# Tuning a nanobody against an SRPBCC family protein

The target is an SRPBCC family protein from Planococcaceae.

Target sequence: MVKWKEEMLIEAPIEQVWSLFQDEQIQRIMPKIESHELLEGKNDATGAKHAQVYTEGKQQQRYIVETLSYVDEPGRKYRETAFVMGQMFKVRYAFTLEKESAQRTRFVYEGQNKGMNVTGKMMLLAGSKKAARNTVLNFMNRVKDQAEREN

Starting nanobody, numbered sequentially along the chain: EVQLVESGGGLVQPGGSLTLSCAASGFTISGRVMAWYRQAPGKKRELVAGIASSGITNYMDSVKGRFTISRDNAKNSVYLQMNSLRAEDTAVYYCATSKDSSGYVYGHIPFLWGQGTLVTVSS

Predicted complex (target, then binder):
Amino acid sequence: MVKWKEEMLIEAPIEQVWSLFQDEQIQRIMPKIESHELLEGKNDATGAKHAQVYTEGKQQQRYIVETLSYVDEPGRKYRETAFVMGQMFKVRYAFTLEKESAQRTRFVYEGQNKGMNVTGKMMLLAGSKKAARNTVLNFMNRVKDQAEREN
Amino acid sequence: EVQLVESGGGLVQPGGSLTLSCAASGFTISGRVMAWYRQAPGKKRELVAGIASSGITNYMDSVKGRFTISRDNAKNSVYLQMNSLRAEDTAVYYCATSKDSSGYVYGHIPFLWGQGTLVTVSS
């Protein structure tokens, strides 16, 4: 199992940061998602299911993501997502935004990737912890950069 | 360019045998977990077998005792020996691994896939 929890401050209003995490806008922070189509429920709500197509170069992966929790309050936002990748990994992650001030938002990104079988567990064990942490930080910096440029 | 290229698929009668091969280029399979998946028309891609760098293997229940996954790190290749083939084994077979050895943690784990090789089991 691989777990992560990282946080950073974003110099932008919480509603501006939160707009990047809405279903219609998710490709702005996850540009390798080619499509994010609603299958069940409503966008930006608990219980929603979306069909995602993830593309990197010539490679595609298809899976269904479920929104386990969606909280949109003036001072706090929360979104938790889960999916199964390749019948090998159970992935669960969450975004938390907290208002620090009118122009500053605390961003917390946390989750876990759990192997479903021996092969999946071995792929995670063969991984570099440094590379995994850098992947998380690179994503968070993309969110920060995108939110701050629009401010 | 990194690639996985599968070969060895074809038409075979029930009870027959085939050996699938997967050649990796642009990276080394040493230290990586390699896997075979299959996908029948209209169905989800499913894990068939996996092999760790240590040689430890894992199989889906329906293929245990019939299929054998193996690796040859010197040839940068992975194999699937399929014996006692059945009609339900008909599918496109894909070789797979992650694009890096760490797996991604932000909700997406890119797999590197080949183009696939078709196995048809029919009378």

Nothing here is measured in a lab: every structure and every effect on binding is a computed prediction.

## CDR3 and CDR1 at the interface

The first mutant carries F111T in the binder's CDR3, and under this mutation, predicted binding to the target is worse. In the starting design, F111 rests against the target's Q61, M88 and F89, all on strands. With threonine, the binder cannot be placed reliably on the target. A short, polar side chain probably cannot cover the methionine and phenylalanine as the ring does. The starting design remains the current lead.

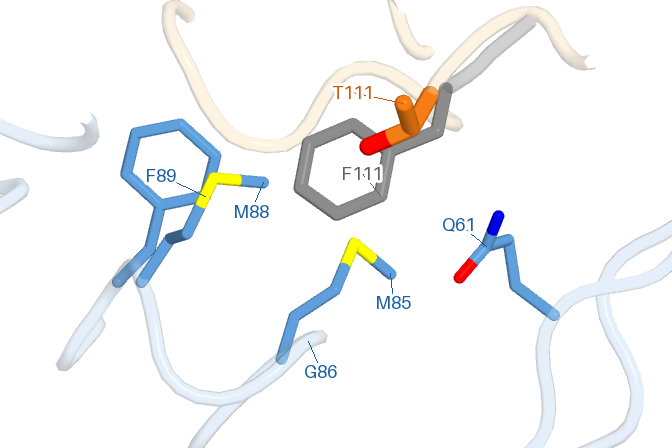
F111T near target Q61, M85, G86, M88 and F89, with the old side chain in gray, the new one in orange and target residues in blue. Dashes in these pictures mark polar contacts in a single prediction; the discussion ignores those that don't recur across predictions.

The binder with G107D, also in CDR3, is expected to bind about as avidly as the current lead. The glycine only grazes the target's W4, F83, V91, Y93 and Y109, whereas aspartate forms a salt bridge with target R142 in a shifted pose. Binder I109 gains packing against target Y54 and Q61, but binder Y106, H108 and F111 lose some of theirs, and binder K99 comes close to the target's like-charged K32. Gains and losses appear to cancel, and G107 stays.

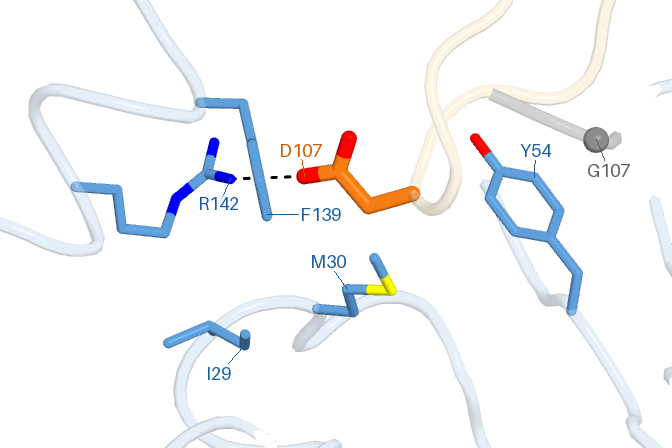
G107D with target I29, M30, Y54, F139 and R142, the old binder laid onto the new pose.

A35P in the binder's CDR1 is expected to leave affinity essentially intact. Alanine brushes target T119, and proline makes similarly faint contact with T119 and M88. Elsewhere, binder Y106 loses its backbone hydrogen bond to target Y109, and binder W113 its packing against target Q59, at no evident cost. The mutation is not kept.

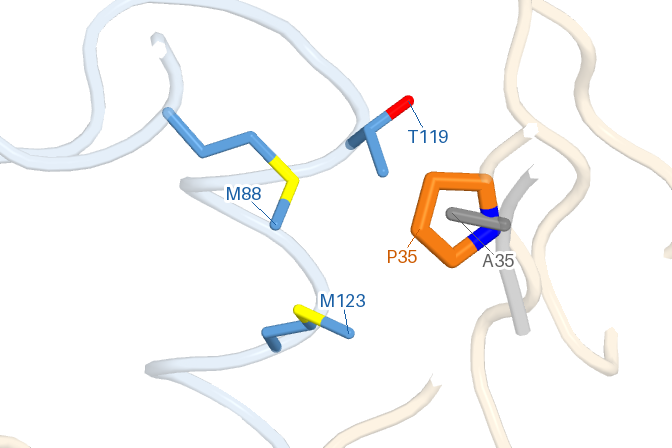
A35P beside target M88, T119 and M123.

Predicted binding deteriorates after F111S in CDR3. The ring that lies against target Q61, M88 and F89 is gone, and no dependable model of the complex emerges. Serine offers even less nonpolar surface than threonine, which supports the idea that this patch needs a large hydrophobic partner. The current lead keeps F111.

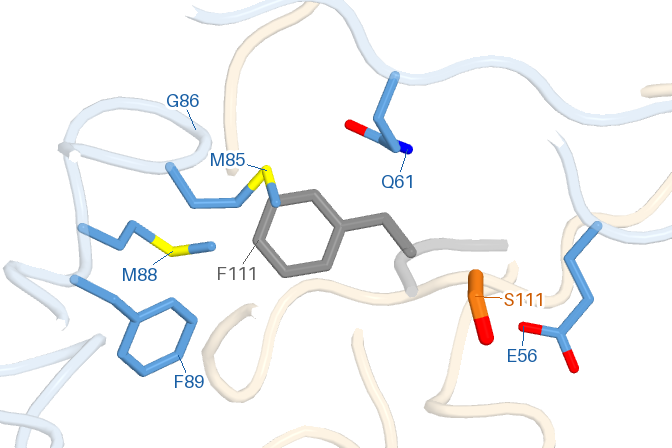
F111S among target E56, Q61, M85, G86, M88 and F89.

F111D, when placed in the current lead, shifts computed binding unfavorably. The mutant's pose is too uncertain to read contacts from. Aspartate removes the aromatic surface and would put a charge beside target M88 and F89, where shedding its water is likely to be costly. It is discarded.

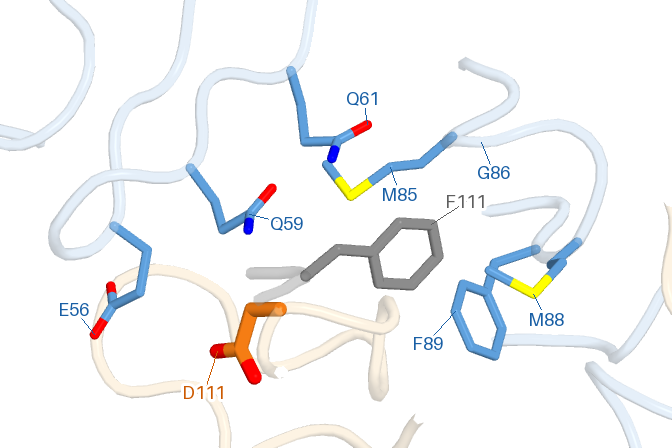
F111D among target E56, Q59, Q61, M85, G86, M88 and F89.

## The target's stretch from N117 to A132

Under N58E in CDR2, predicted binding to the target is better. Asparagine simply leans on target V118. Glutamate packs against both N117 and V118, hydrogen bonds to the backbone of V118 and T119, and also bonds to the T119 side chain. These target residues lie where a loop turns into a helix, and the free backbone NH groups at the start of a helix are natural partners for a carboxylate. This plausibly outweighs the lost packing of binder Y37 against target G86. The N58E mutant becomes the current lead.

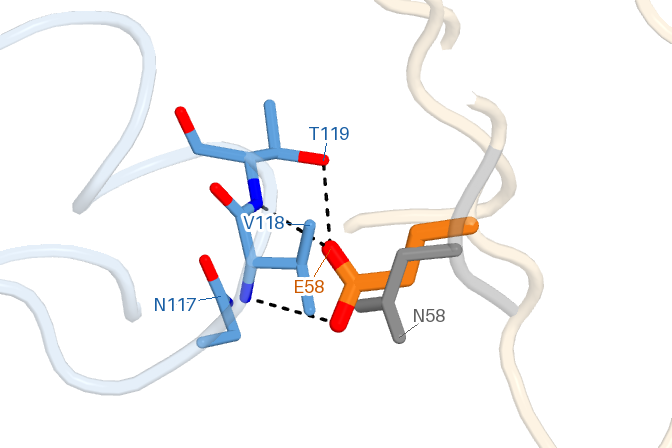
N58E beside target N117, V118 and T119.

With S101G in CDR3, the binder is predicted to hold the target about as avidly as the current lead. Serine only skims target G127, S128 and A132, and glycine has no persistent contact at all. There seems to be little here to lose, and S101 is retained.

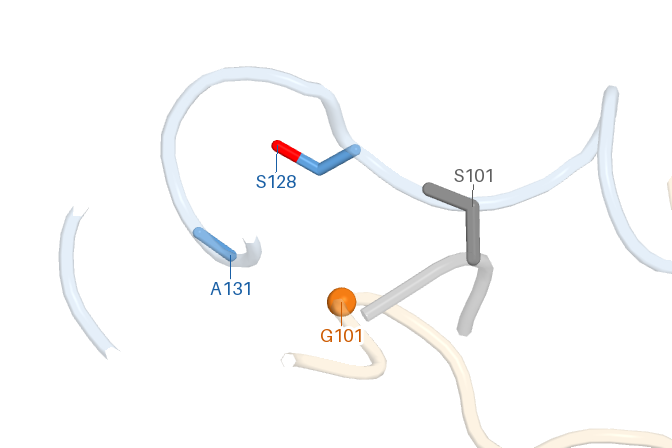
S101G with target S128 and A131, the old binder laid onto the new pose.

A52T in the binder's CDR2 is expected to raise affinity for the target. Both alanine and threonine sit against M122 on the target helix, so the new contacts lie elsewhere. Binder Y37 regains its packing with target G86, binder L47 makes a backbone hydrogen bond to target Q87, and binder H108 meets target F83. The slightly larger side chain may help seat the whole nanobody. A52T joins N58E in the current lead.

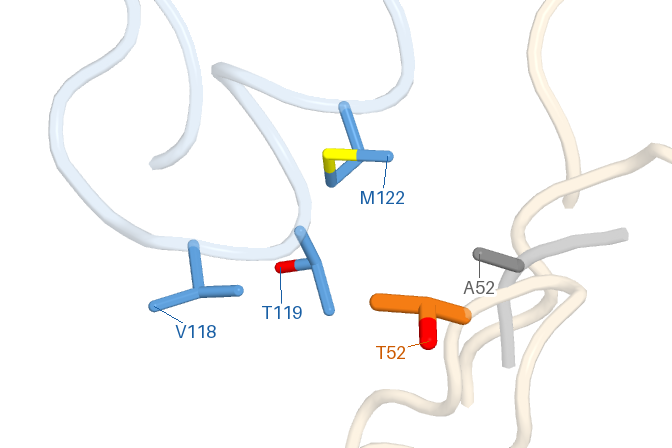
A52T beside target V118, T119 and M122.

Modelled binding remains comparable after V33T in CDR1. Valine contacts target T119, M122 and M123, and threonine keeps T119 and M123 while letting go of M122. The two side chains have nearly the same branched shape, which may be why a hydroxyl can stand in for a methyl group. The current lead keeps V33.

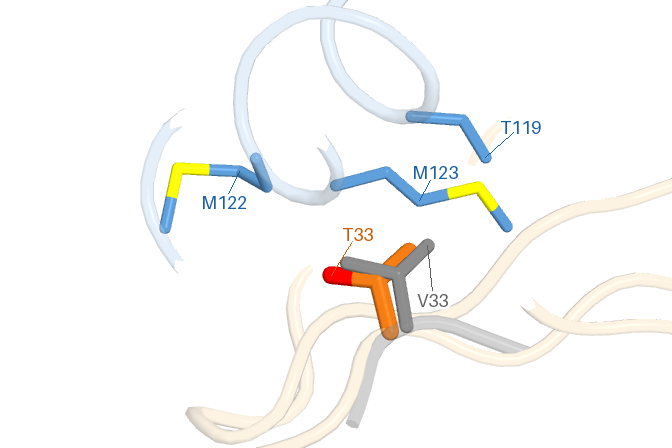
V33T against target T119, M122 and M123.

Placing E58T in CDR2 of the current lead shifts predicted binding sharply for the worse. The mutation removes the glutamate that hydrogen bonds to target V118 and T119, and the binder no longer finds a trustworthy pose. Threonine is uncharged and probably too short to make the same bonds at the start of the helix. E58 stays.

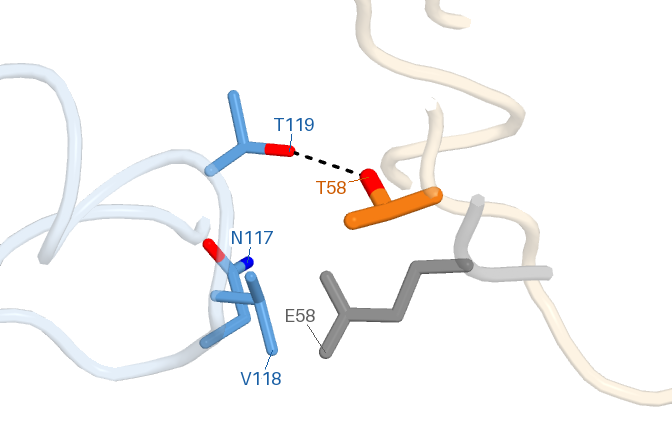
E58T beside target N117, V118 and T119.

Under T52F, also in CDR2, computed binding is far worse. Threonine fits against target M122, whereas the phenylalanine mutant cannot be positioned with any certainty. Since the small step up from alanine to threonine helps, the likely reading is that the space beside the helix accepts a little more volume but not an aromatic ring. T52 is retained.

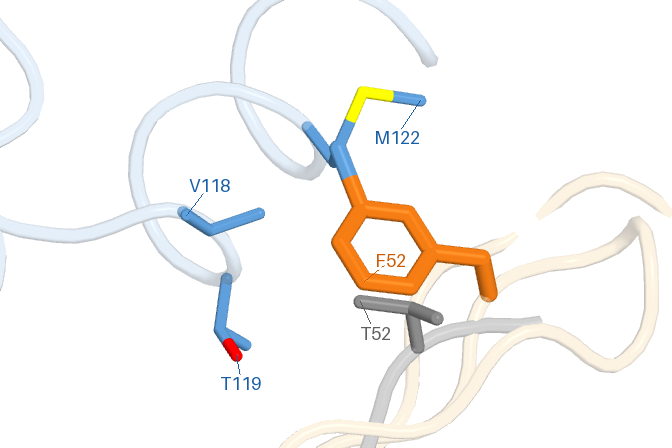
T52F beside target V118, T119 and M122.

## CDR3 and CDR2 across the target's strands and helices

The binder with P110D in CDR3 is expected to bind more avidly than the current lead. Proline has only glancing contact with target Y54 and Q61. Aspartate forms a salt bridge with target K32, hydrogen bonds to Y54 and packs against it, which apparently outweighs the nearby negative charge of target E56.

The binder's framework adjusts too. Its R45 gains a hydrogen bond to target Q59, and its Y94 packs against the same residue. Binder W113 loses a backbone hydrogen bond to Q59 but gains packing with target Q61. P110D is carried forward with N58E and A52T.

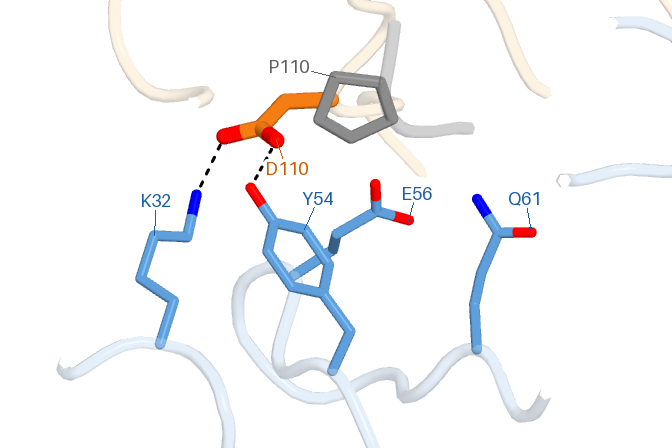
P110D among target K32, Y54, E56 and Q61.

V105T in CDR3 is expected to leave affinity much as it is. In the current lead, valine lies only loosely against target Y109, T135 and V136, and threonine just grazes T135. A side chain so lightly engaged can probably become more polar without consequence. The mutation is not adopted.

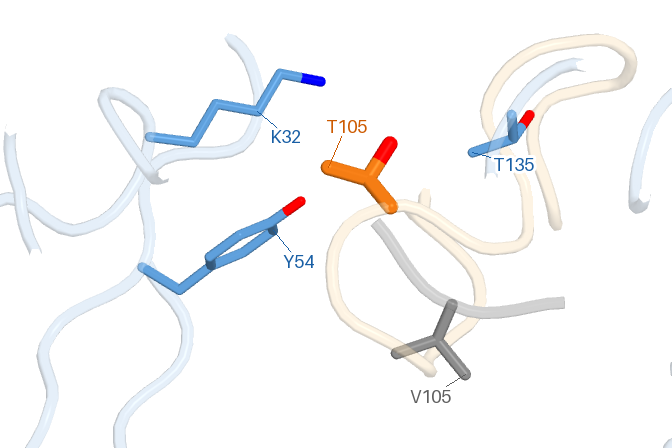
V105T with target K32, Y54 and T135, the old binder laid onto the new pose.

Predicted binding deteriorates severely after F111P in CDR3. In the current lead, F111 packs against target F89 and M123, and its backbone hydrogen bonds to target E56. Proline has neither the aromatic ring nor a backbone NH, and it restricts the shape of the loop. Any of these could contribute, but without a reliable pose they cannot be told apart. F111 stays.

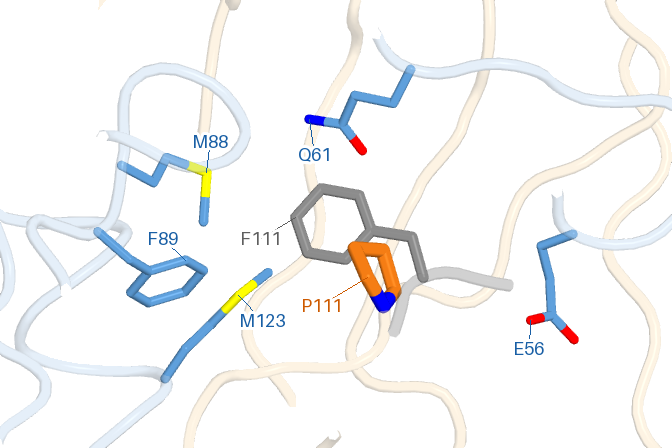
F111P among target E56, Q61, M88, F89 and M123.

Y106E, introduced into CDR3 of the current lead, shifts modelled binding unfavorably. Tyrosine lies against the target's W4, whereas glutamate contacts T135 instead. Binder H108 gains a hydrogen bond to target Q52, but this seems not to make up for losing the contact between aromatic rings. The current lead keeps Y106.

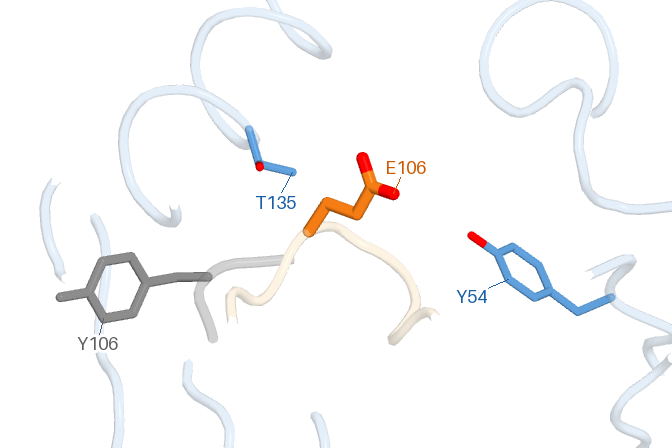
Y106E with target Y54 and T135, the old binder laid onto the new pose.

Under S102T in CDR3, predicted binding is essentially unaffected. Serine makes slight contact with target T135, while threonine settles against target G127. Exchanging one small contact for another appears to matter little, and S102 is kept.

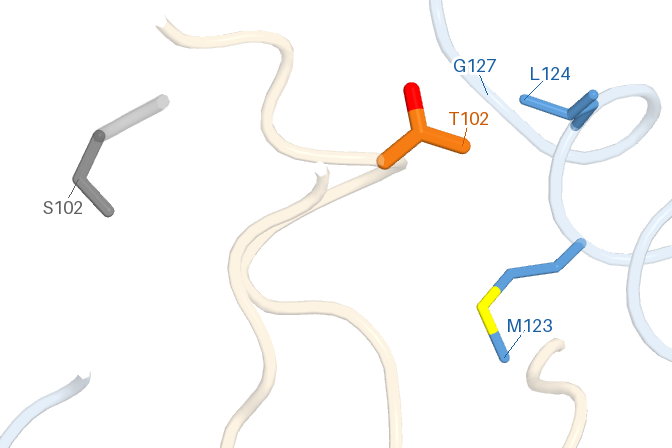
S102T with target M123, L124 and G127, the old binder laid onto the new pose.

The binder with E58Y in CDR2 is expected to bind far less avidly than the current lead. Glutamate's hydrogen bonds to target V118 and T119 have no clear replacement, as the mutant yields no convincing pose. Tyrosine has ample length but is bulky and neutral. Taken with asparagine and threonine, this suggests that the site favors a negative charge on a flexible arm. The mutation is discarded.

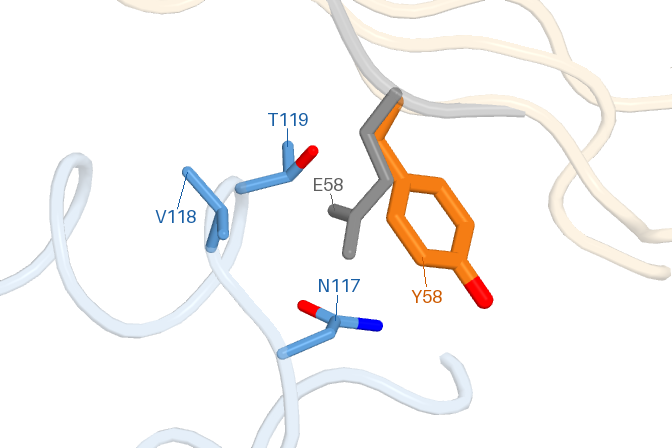
E58Y with target N117, V118 and T119, the mutant laid onto the earlier design's pose.

## The interface as a whole

The best design overall combines A52T, N58E and P110D. It is predicted to bind far better than the starting nanobody, and its interface is modelled with confidence.

Final sequence: EVQLVESGGGLVQPGGSLTLSCAASGFTISGRVMAWYRQAPGKKRELVAGITSSGITEYMDSVKGRFTISRDNAKNSVYLQMNSLRAEDTAVYYCATSKDSSGYVYGHIDFLWGQGTLVTVSS

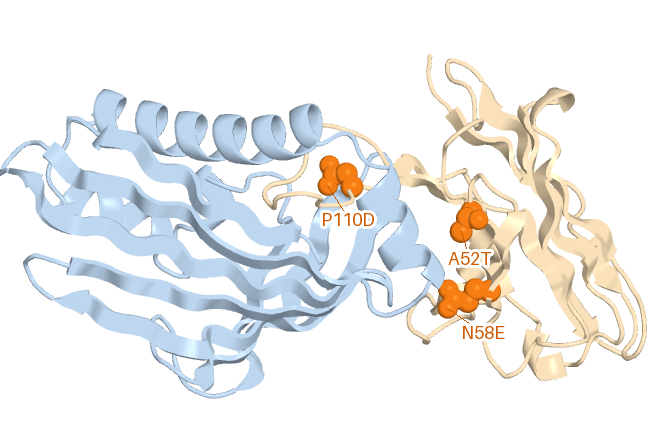
The whole final complex, with the target in pale blue, the binder in pale orange and the side chains that differ from the start as orange spheres.

Along the target helix that carries V118, T119 and M122, the predictions favor glutamate at binder position 58, where it can hydrogen bond to the backbone at the start of the helix. Asparagine does less well there, and threonine and tyrosine fall far behind glutamate. At binder position 52 they favor a compact side chain against target M122, with threonine ahead of alanine and phenylalanine best avoided. Binder V33 lies on the same helix and tolerates threonine.

In CDR3, the predictions favor aspartate at 110, paired with target K32 and Y54, and phenylalanine at 111, against target F89 and M123. Threonine, serine, aspartate and proline are all disfavored at 111. At binder position 106, tyrosine against target W4 is preferred to glutamate. The framework also takes part, though its residues go untested: binder Y37 and L47 meet the target's G86 to M88 segment, and binder R45, Y94 and W113 gather around target Q59.

The mutations tried at the lightly engaged binder positions 35, 101, 102, 105 and 107 make little predicted difference, even when one adds a salt bridge. Overall, the predictions favor acidic side chains where the target offers a positive charge or hydrogen bond donors within reach, provided the aromatic packing of CDR3 is preserved and the space beside the helix is not overfilled.